Target: 2,3-dihydroxy-2,3-dihydro-phenylpropionate dehydrogenase from Enterobacteriaceae, MSDLHNESIFITGGGSGLGLALVERFIEEGAQVATLELSAAKVASLRQRFGEHILAVEGNVTCYADYQRAVDQILTRSGKLDCFIGNAGIWDHNASLVNTPAERLETGFHELFNVNVLGYLLGAKACAPALIASEGSMIFTLSMADISSSTLTGA

Starting binder, a nanobody numbered sequentially along the chain shown: DVQLVESGGGLVQAGGSLGLSCAASGTDISFFKVGWYRQAPGKQREMVATSRRRGPTEYADSAKGRFTISRDNAKNTVYLQMNSLKPEDTAVYYCNYLKVVPGRGLKNYWGQGTQVTVSS

Predicted complex (target, then binder):
């Protein structure tokens, strides 16, 4: 018996990494899954792999209108939204506070916040009416590697 | 289009019982919360009972222990069983359905109402 049968789940960044693993698992458990994914190639791959079981929407998590379009498609397909998972993000691999030039910290900060934090806020705002109506939930994944690397290594 | 049609109202003696029903069309009521409200002459519409999708049923203090809200998803219908009725329960009873609509956001839907009159 599927644990997520008829659940409507919207996850950002479902085309790779943790997002893809979650998409695979949710579909296996009977959920109706949608994702907002920046890469047209990843959108095409998701559609080829999962067919009707996924609603893959090409869009940018820093663009509120893209979220609105995705939510409208979800509601048209499924009639409700049960869970929003903010997952899309970028990582600052191998960067450290000590080794990063000061003039690049501001630029890097804006890039990280535009994708990781603003994207989560915009997704939450776009999904809120649907989640209130369904008494659904929100989940946000965070990259602790960038925070932990700066705190732990200092290098 | 979403439509809600209440029925089952009528005249009843104090201490009696009535069962109200609300038939929904154009939507699946199992997706969202539904509720019963009432409006007595000269008063504002007030909540009586709310059937939540994922949480406990809620009742107004005046209804607790006497009224029961329930759903029949196969019939797309919401019920309000009213027992131990009092003259103060005299009102028009409305069902309410809160739905999210693509492009519009949250929208409340109301039925036309059904009159309940409790004589002493």
């Amino acid at each position: 018996m599927s644990d997520l049968h008829n659940e409507s789940i919207f996850i950002t960044g479902g085309g790779s990494g943790l997002g893809l693993a979650l998409v695979e698992r949710f579909i296996e458990e009977g959920a109706q899954v949608a994702t907002l994914e920046l890469s047209a190639a990843k959108v095409a791959s998701l559609r080829q792999r999962f067919g009707e079981h996924i609603l893959a929407v090409e869009g940018n998590v820093t663009c509120y209108a893209d979220y609105q379009r995705a939510v409208d498609q979800i509601l048209t397909r499924s009639g409700k939204l049960d869970c929003f998972i903010g997952n899309a993000g970028i990582w600052d691999h191998n960067a450290s506070l000590v080794n990063t030039p000061a003039e690049r910290l501001e630029t890097g900060f804006h890039e990280l916040f535009n994708v990781n934090v603003l994207g989560y806020l915009l997704g939450a705002k776009a999904c809120a009416p649907a989640l209130i109506a369904s008494e659904g939930s929100m989940i946000f994944t965070l990259s602790m590697a960038d925070i932990s690397s700066s705190t732990l290594t200092g290098a | 289009d979403v439509q809600l049609v209440e029925s089952g109202g009528g005249l009843v003696q104090a201490g009696g019982s009535l069962g109200l029903s609300c038939a929904a069309s154009g939507t699946d009521i199992s997706f969202f919360k539904v509720g019963w409200y009432r409006q007595a002459p000269g008063k504002q519409r007030e909540m009586v009972a709310t059937s939540r999708r994922r949480g406990p049923t809620e009742y107004a203090d005046s209804a607790k222990g006497r009224f029961t809200i329930s759903r029949d998803n196969a019939k797309n219908t919401v019920y309000l069983q009213m027992n131990s009725l009092k003259p103060e329960d005299t009102a028009v009873y409305y069902c309410n359905y809160l739905k999210v609509v693509p492009g519009r956001g949250l929208k409340n839907y109301w039925g036309q109402g059904t009159q309940v009159t409790v004589s002493s």

Every structure and every binding outcome here is a computed prediction from modelled complexes of target and binder, not a measurement.

## Step 1: L106R

Q: What happens when L106, in the binder's CDR3, becomes arginine?

A: Predicted affinity is lower, so the starting design remains the current lead. L106 rests against the target's P129 and A133, a nonpolar spot. With R106 the model no longer settles on a reliable placement, so no new contacts can be read. The likely reason is that a long, charged side chain suits this nonpolar surface poorly.

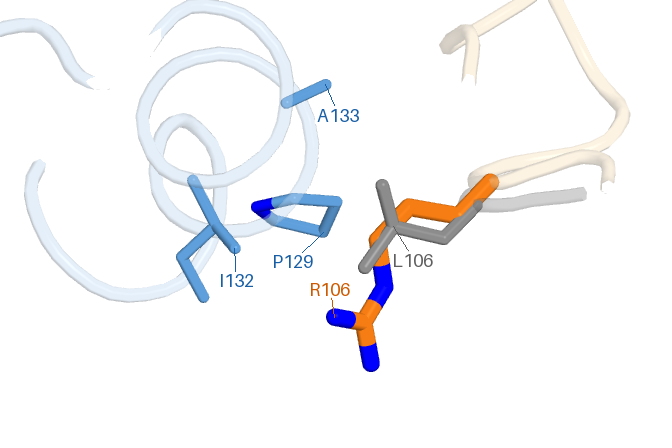
Close-up of L106R near target residues P129, I132 and A133, with the old side chain gray, the new one orange and the target's residues blue. Here and below, any dashes link polar atoms that lie close in one sampled model; some don't hold up in repeat predictions, and the text doesn't count them.

## Step 2: R104Y

Q: Also in CDR3, what does exchanging the charged R104 for an aromatic tyrosine do?

A: The design is more likely to bind, by the model, and R104Y is carried forward in the new current lead. Yet neither R104 nor Y104 holds a steady contact with the target. The contacts therefore leave this gain unexplained.

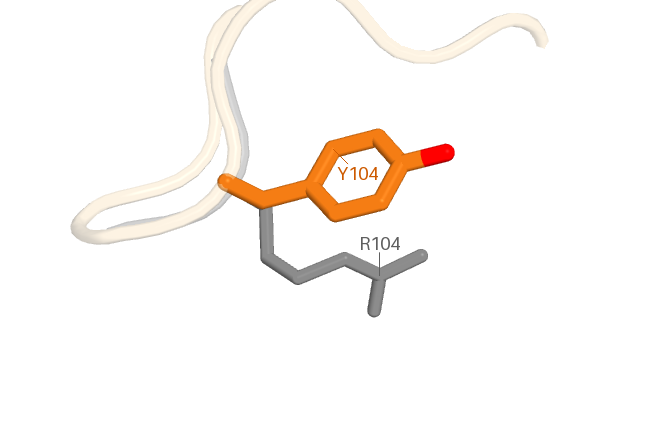
Close-up of R104Y, where no target residue is close enough to be drawn.

## Step 3: R54S and G55E

Q: Two neighbors in CDR2 change together: R54 to serine and G55 to glutamate. How does the pair fare?

A: Predicted affinity is much lower, and the current lead stands. R54 forms salt bridges with the target's E7 and D82 and hydrogen-bonds to the backbone of E135, while G55 only just reaches E135. The new pair has no dependable modelled position. A plausible reason is charge: serine cannot replace arginine's salt bridges, and E55 adds a negative charge near acidic E135. The two effects are not separated.

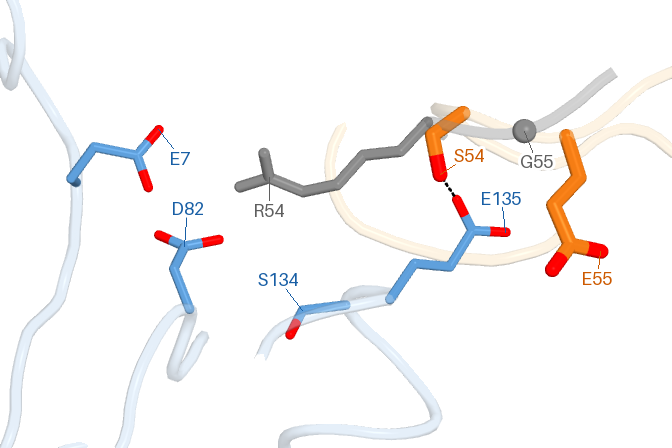
Close-up of R54S and G55E beside target residues E7, D82, S134 and E135.

## Step 4: F31E and V100M

Q: What if F31 in CDR1 turns into glutamate while V100 in CDR3 turns into methionine?

A: This double substitution is far less likely to bind, by the model, and is not kept. F31 lies against G79 and K80 of the target; V100 touches L75, P129, A130 and A133. Neither replacement can be placed with confidence. Losing the aromatic surface of F31 may hurt, even though a negative charge near K80 could look attractive on paper. How much V100M contributes is unknown.

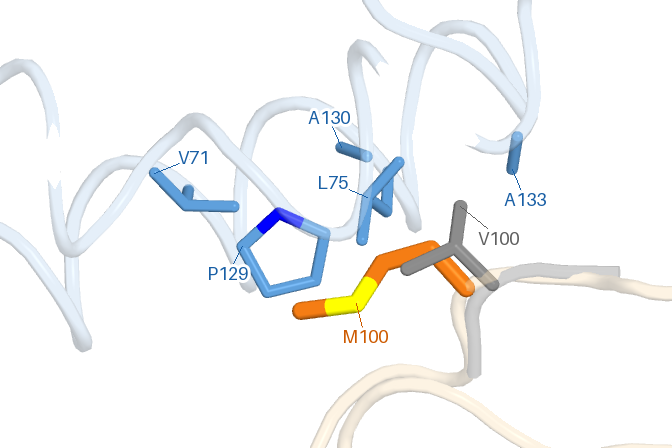
Close-up of V100M among target residues V71, L75, P129, A130 and A133.

## Step 5: P102L and L106N

Q: Both of these substitutions fall in CDR3: P102 to leucine, L106 to asparagine. Does the loop tolerate them?

A: Not in the model: predicted affinity drops sharply and the current lead is unchanged. P102 sits on the target's D72 and L75, and L106 on P129, I132 and A133. Confidence in the placement is lost with both changes in. Asparagine's polarity is a reasonable suspect at the nonpolar 106 contact, but the pair does not show which change matters more.

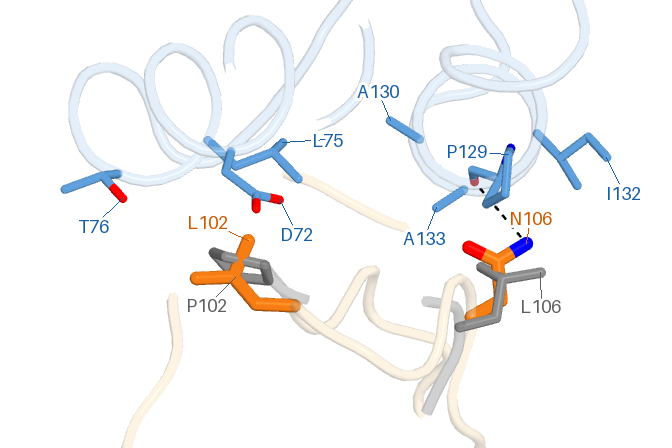
Close-up of P102L and L106N, with target residues including D72, L75, P129, I132 and A133.

## Step 6: F32L and R54L

Q: Leucine now goes in twice, for F32 in CDR1 and for R54 in CDR2. What follows?

A: Predicted affinity is far lower, and neither leucine is carried forward. F32 contacts the target's K80, A133 and S134, while R54 has its salt bridges to E7 and D82. The modelled pose becomes unreliable. Leucine has no charge to pair with those two acids, which probably contributes; the share due to F32L stays open.

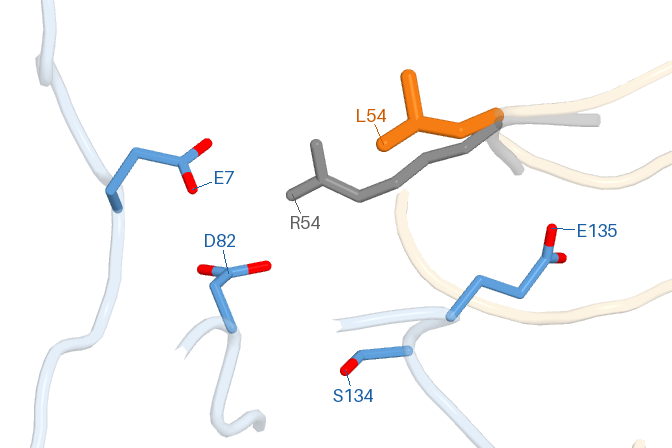
Close-up of R54L, laid onto the earlier design's pose, near target residues E7, D82, S134 and E135.

## Step 7: F32Y and V100A

Q: F32 gains a hydroxyl by becoming tyrosine, and V100 shrinks to alanine. Is the combination an improvement?

A: Yes, by the model: predicted affinity is higher, and both substitutions join R104Y in the current lead. Y32 keeps the contacts with K80, A133 and S134 and adds a side-chain hydrogen bond to the backbone of the target's G79. A100 still touches L75 and A130 but gives up P129 and A133, and L106 loses I132. The added polar contact may outweigh the lost nonpolar ones, though the two substitutions are not tested apart.

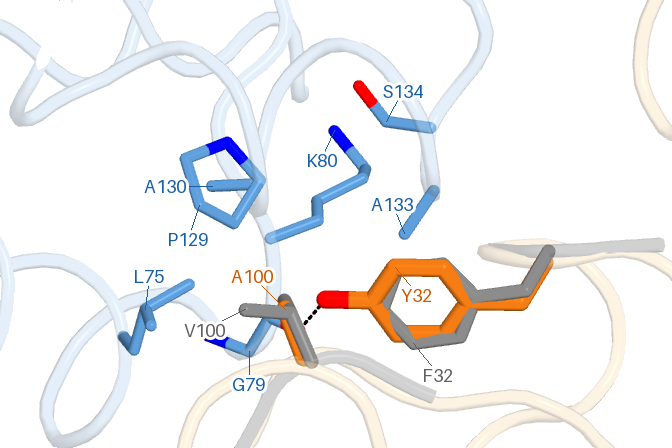
Close-up of F32Y and V100A among target residues including L75, G79, K80, A130 and A133.

## Step 8: Y32F, A100V and N108D

Q: Now Y32 returns to phenylalanine, A100 returns to valine, and N108 in CDR3 becomes aspartate. Where does that leave the design?

A: It is less likely to bind, by the model, so Y32, A100 and N108 all stay. F32 lacks the hydrogen bond to G79. V100 regains P129 and A133, and L106 regains I132, so more nonpolar contact does not bring a better result. Position 108 has no steady target contact in either form. Loss of the tyrosine hydroxyl is one possible cause, but N108D cannot be ruled out.

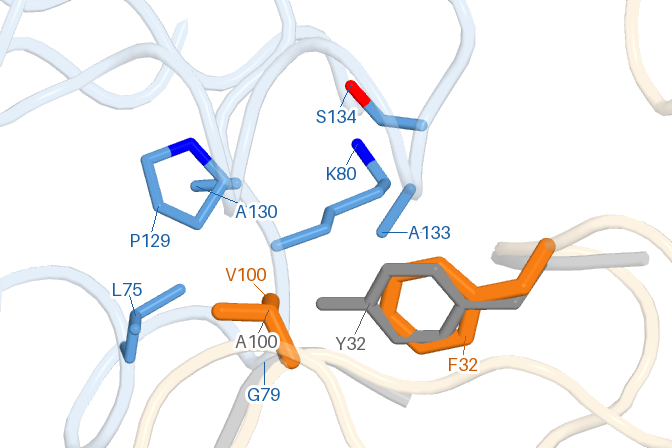
Close-up of Y32F and A100V near target residues including L75, G79, P129, A130 and A133.

## Step 9: R54P and G103H

Q: What comes of placing proline at R54 in CDR2 and histidine at G103 in CDR3?

A: A large fall in predicted affinity, and the current lead holds. R54 pairs with E7 and D82, and the backbone of G103 hydrogen-bonds to the target's D72. The altered design has no trustworthy pose. Proline carries no charge and so cannot keep the salt bridges, a likely part of the problem. Histidine's bulk in place of glycine may add to it.

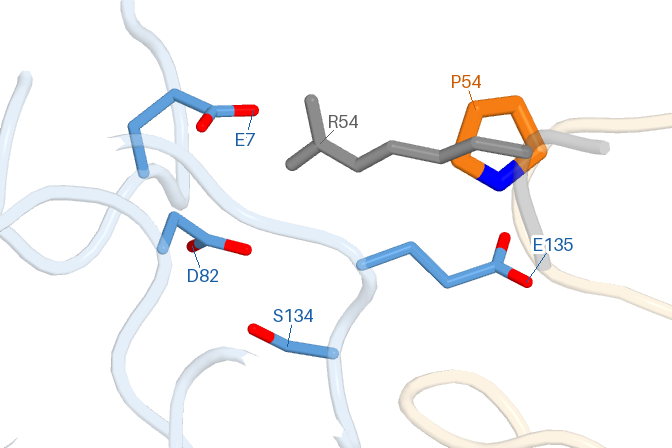
Close-up of R54P facing target residues E7, D82, S134 and E135.

## Step 10: K33A, R53Q and L106Q

Q: Three substitutions span all three loops: K33A in CDR1, R53Q in CDR2 and L106Q in CDR3. Can the interface absorb them?

A: The model says no, with predicted affinity much lower; none is kept. R53 has a salt bridge with the target's D82 and hydrogen bonds with S134 and E135, despite sitting near the like-charged K80. Q53 makes only slight contact there. Q106 likewise has only a loose hold on P129, I132 and A133, and the minor contacts of K33 vanish. R54 gains a hydrogen bond to the backbone of S134, without rescuing the design. Losing a positive charge at 53 and a nonpolar side chain at 106 both fit the decline.

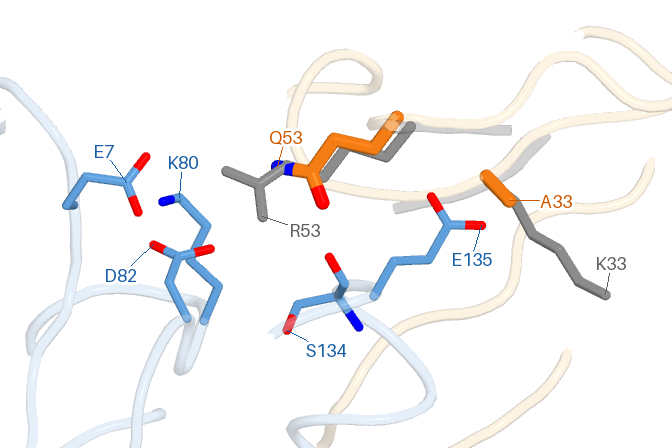
Close-up of K33A and R53Q near target residues E7, K80, D82, S134 and E135.

## Step 11: G55V, P102I and G103L

Q: How does the design respond when G55 becomes valine, P102 isoleucine and G103 leucine?

A: It becomes far less likely to bind, by the model, and the current lead is retained. The backbone of G55 hydrogen-bonds to the target's E135, that of G103 to D72, and P102 rests on D72 and L75. No reliable arrangement emerges for the replacements. Two glycines gain bulky side chains at once, which may disturb those backbone contacts, but blame cannot be assigned among the three.

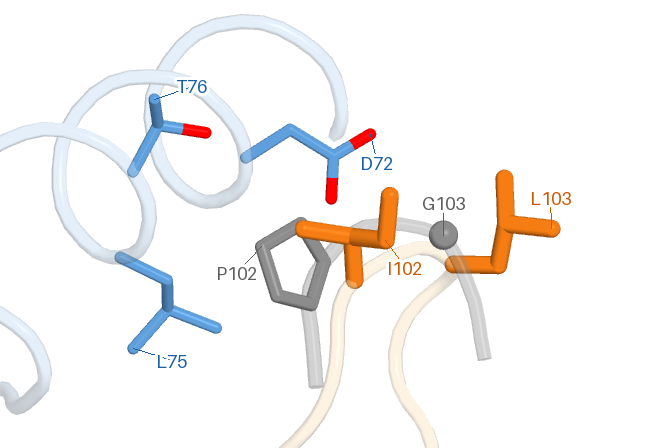
Close-up of P102I and G103L by target residues D72, L75 and T76.

## Step 12: Y32F and A100P

Q: Y32 loses its hydroxyl again, this time with A100 becoming proline. Does the balance shift?

A: Hardly: predicted affinity is about the same, and the current lead is kept. F32 retains K80, A133 and S134 without the hydrogen bond to G79. P100 holds L75 and A130 and adds A133, while L106 lets go of A133. These small gains and losses may roughly cancel, which suggests that the Y32 hydroxyl is not indispensable.

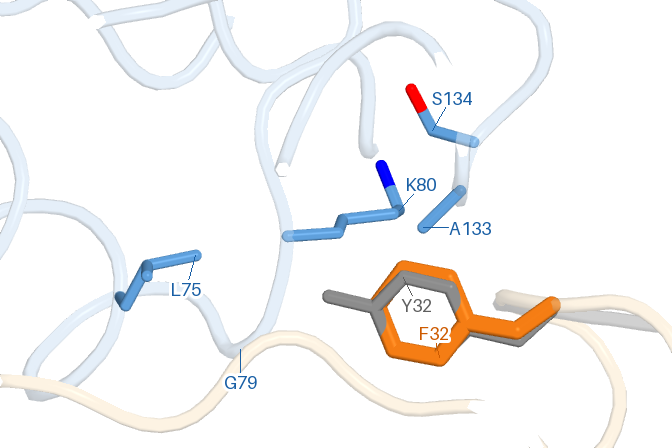
Close-up of Y32F against target residues L75, G79, K80, A133 and S134.

## Step 13: G55R, P102I and L106I

Q: G55 in CDR2 becomes arginine, while P102 and L106 in CDR3 both become isoleucine. What is the verdict?

A: Predicted affinity is higher, and all three substitutions enter the current lead. I106 keeps P129 and A133 and adds I132. I102 holds D72 but not L75, and R55 only grazes E135, without the former backbone hydrogen bond. Elsewhere, L98 now meets A133, and Y104 touches A126 and forms a side-chain hydrogen bond to the backbone of K125. Better nonpolar contact around I106 may help, but the gain belongs to the trio.

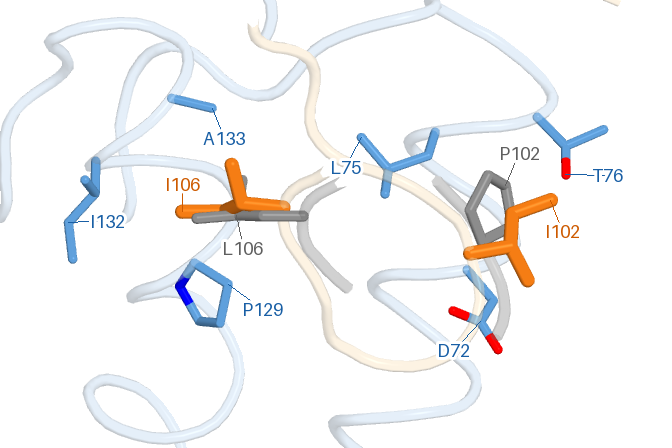
Close-up of P102I and L106I with target residues including D72, L75, P129, I132 and A133.

## Step 14: R54T, L98K and Y104Q

Q: What if R54 becomes threonine, L98 lysine and Y104 glutamine?

A: The result is much less likely to bind, by the model, and the current lead remains. At stake are R54's salt bridges with E7 and D82, L98's contact with A133, and Y104's contacts with K125, A126 and P129. The model finds no firm position for the new side chains. Threonine lacks the charge for the salt bridges, and lysine brings charge to a nonpolar contact; either could contribute.

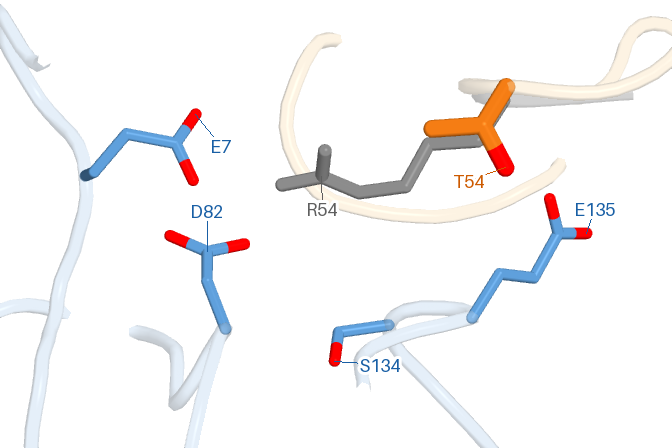
Close-up of R54T, laid onto the earlier design's pose, near target residues E7, D82, S134 and E135.

## Step 15: R54F

Q: Taken alone, can an aromatic phenylalanine stand in for R54?

A: Predicted affinity is far lower, and R54 stays. With nothing else altered, the loss belongs to this substitution. R54 bridges to E7 and D82 and makes a backbone hydrogen bond to E135; F54 has no settled pose. The likeliest reason is the missing positive charge beside two acids.

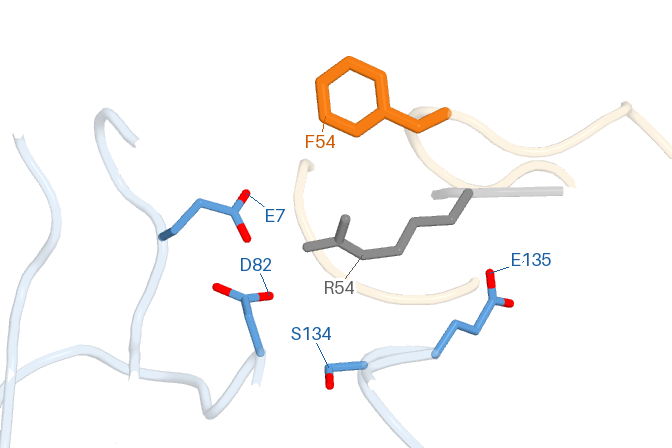
Close-up of R54F, laid onto the earlier design's pose, by target residues E7, D82, S134 and E135.

## Step 16: R54L and Y104G

Q: And if R54 becomes leucine while Y104 is cut back to glycine?

A: By the model, binding is far less likely, and the current lead is unchanged. L54 preserves the backbone hydrogen bond to E135 but not the salt bridges. G104 just brushes D72 and P129, losing K125 and A126, and R53 loses its contact with S134. Missing charge at 54 and missing aromatic surface at 104 are both credible causes.

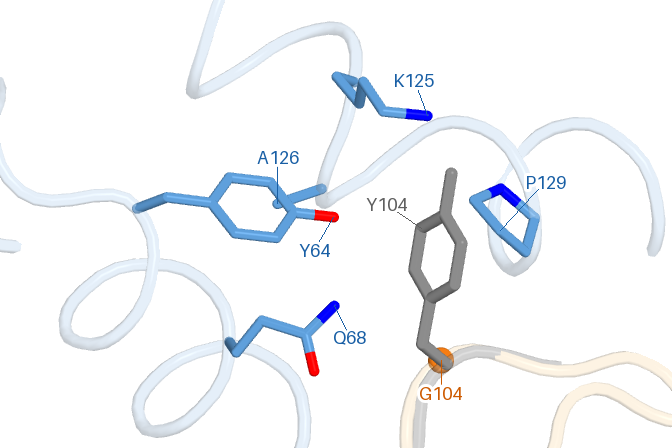
Close-up of Y104G near target residues Y64, Q68, K125, A126 and P129.

## Step 17: Y32F, Y104D and I106M

Q: Three side chains change: Y32 to phenylalanine, Y104 to aspartate, I106 to methionine. Does the interface hold?

A: Predicted affinity falls steeply, and none of the three is adopted. M106 touches the same P129, I132 and A133 as before. F32 loses the hydrogen bond to G79, and D104 loses all of Y104's steady contacts. R54 also gives up its backbone hydrogen bond to E135. The loss of Y104's aromatic side chain is the most visible change, so it is a fair suspect, not a proven one.

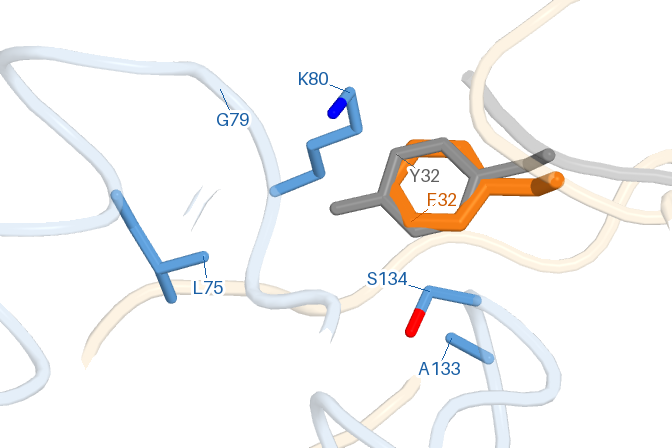
Close-up of Y32F beside target residues L75, G79, K80, A133 and S134.

## Step 18: Y32F and I106R

Q: Finally, what do phenylalanine at Y32 and arginine at I106 do together?

A: The design is far less likely to bind, by the model, and the current lead stays in place. Y32 gives its hydrogen bond to G79, and I106 its contacts with P129, I132 and A133; the variant has no reliable pose. A charged arginine on that nonpolar surface is the probable difficulty, in line with L106R in the first step.

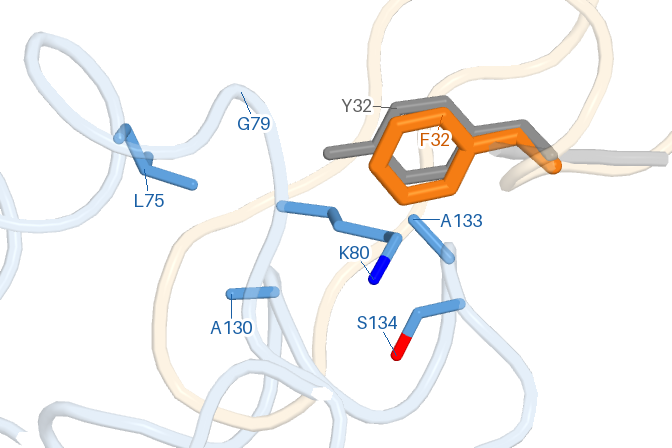
Close-up of Y32F, laid onto the earlier design's pose, near target residues including G79, K80, A133 and S134.

## The overall best

The best design is the lead from step 13, carrying F32Y, G55R, V100A, P102I, R104Y and L106I. Its predicted affinity is far higher than the starting design's, though its modelled interface is only moderately confident.

Final binder: DVQLVESGGGLVQAGGSLGLSCAASGTDISFYKVGWYRQAPGKQREMVATSRRRRPTEYADSAKGRFTISRDNAKNTVYLQMNSLKPEDTAVYYCNYLKAVIGYGIKNYWGQGTQVTVSS

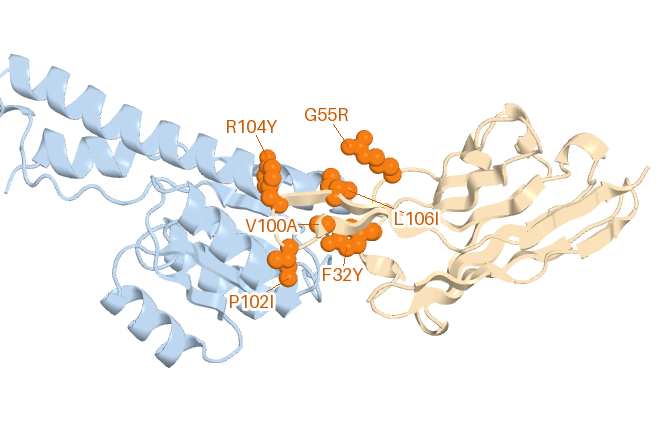
The whole final complex, with the target pale blue, the binder pale orange and the side chains that differ from the start shown as orange spheres.

## What this target wants from a binder

The predictions favor a positively charged CDR2 facing the target's acids. Arginine at 54, paired with E7 and D82, has the clearest support: every replacement tried there ranks far worse, including phenylalanine on its own. R53 also looks worth keeping for D82, though it was changed only in company. R52, which pairs with E135, was never varied.

In CDR3, position 106 wants a nonpolar side chain against P129, I132 and A133. Leucine and isoleucine both serve in leading designs, whereas arginine, asparagine and glutamine appear only in poorer ones. Methionine keeps the contacts, but its own effect is unresolved. Tyrosine at 104 is favored over arginine, and designs replacing it with glutamine, glycine or aspartate do far worse, always alongside other changes. Alanine at 100 appears sufficient, so larger is not plainly better. G103 is best left alone on present evidence, and L98 should probably stay nonpolar. Isoleucine at 102 features in both a failing and a winning combination, so its own value is unclear, as is that of arginine at 55.

In CDR1, an aromatic residue at 32 suits K80, A133 and S134; tyrosine's extra hydrogen bond to G79 seems helpful but not essential. F31, against G79 and K80, is a cautious keep. Above all, the predictions advise against removing the positive charge at 54 or putting charge or strong polarity at 106.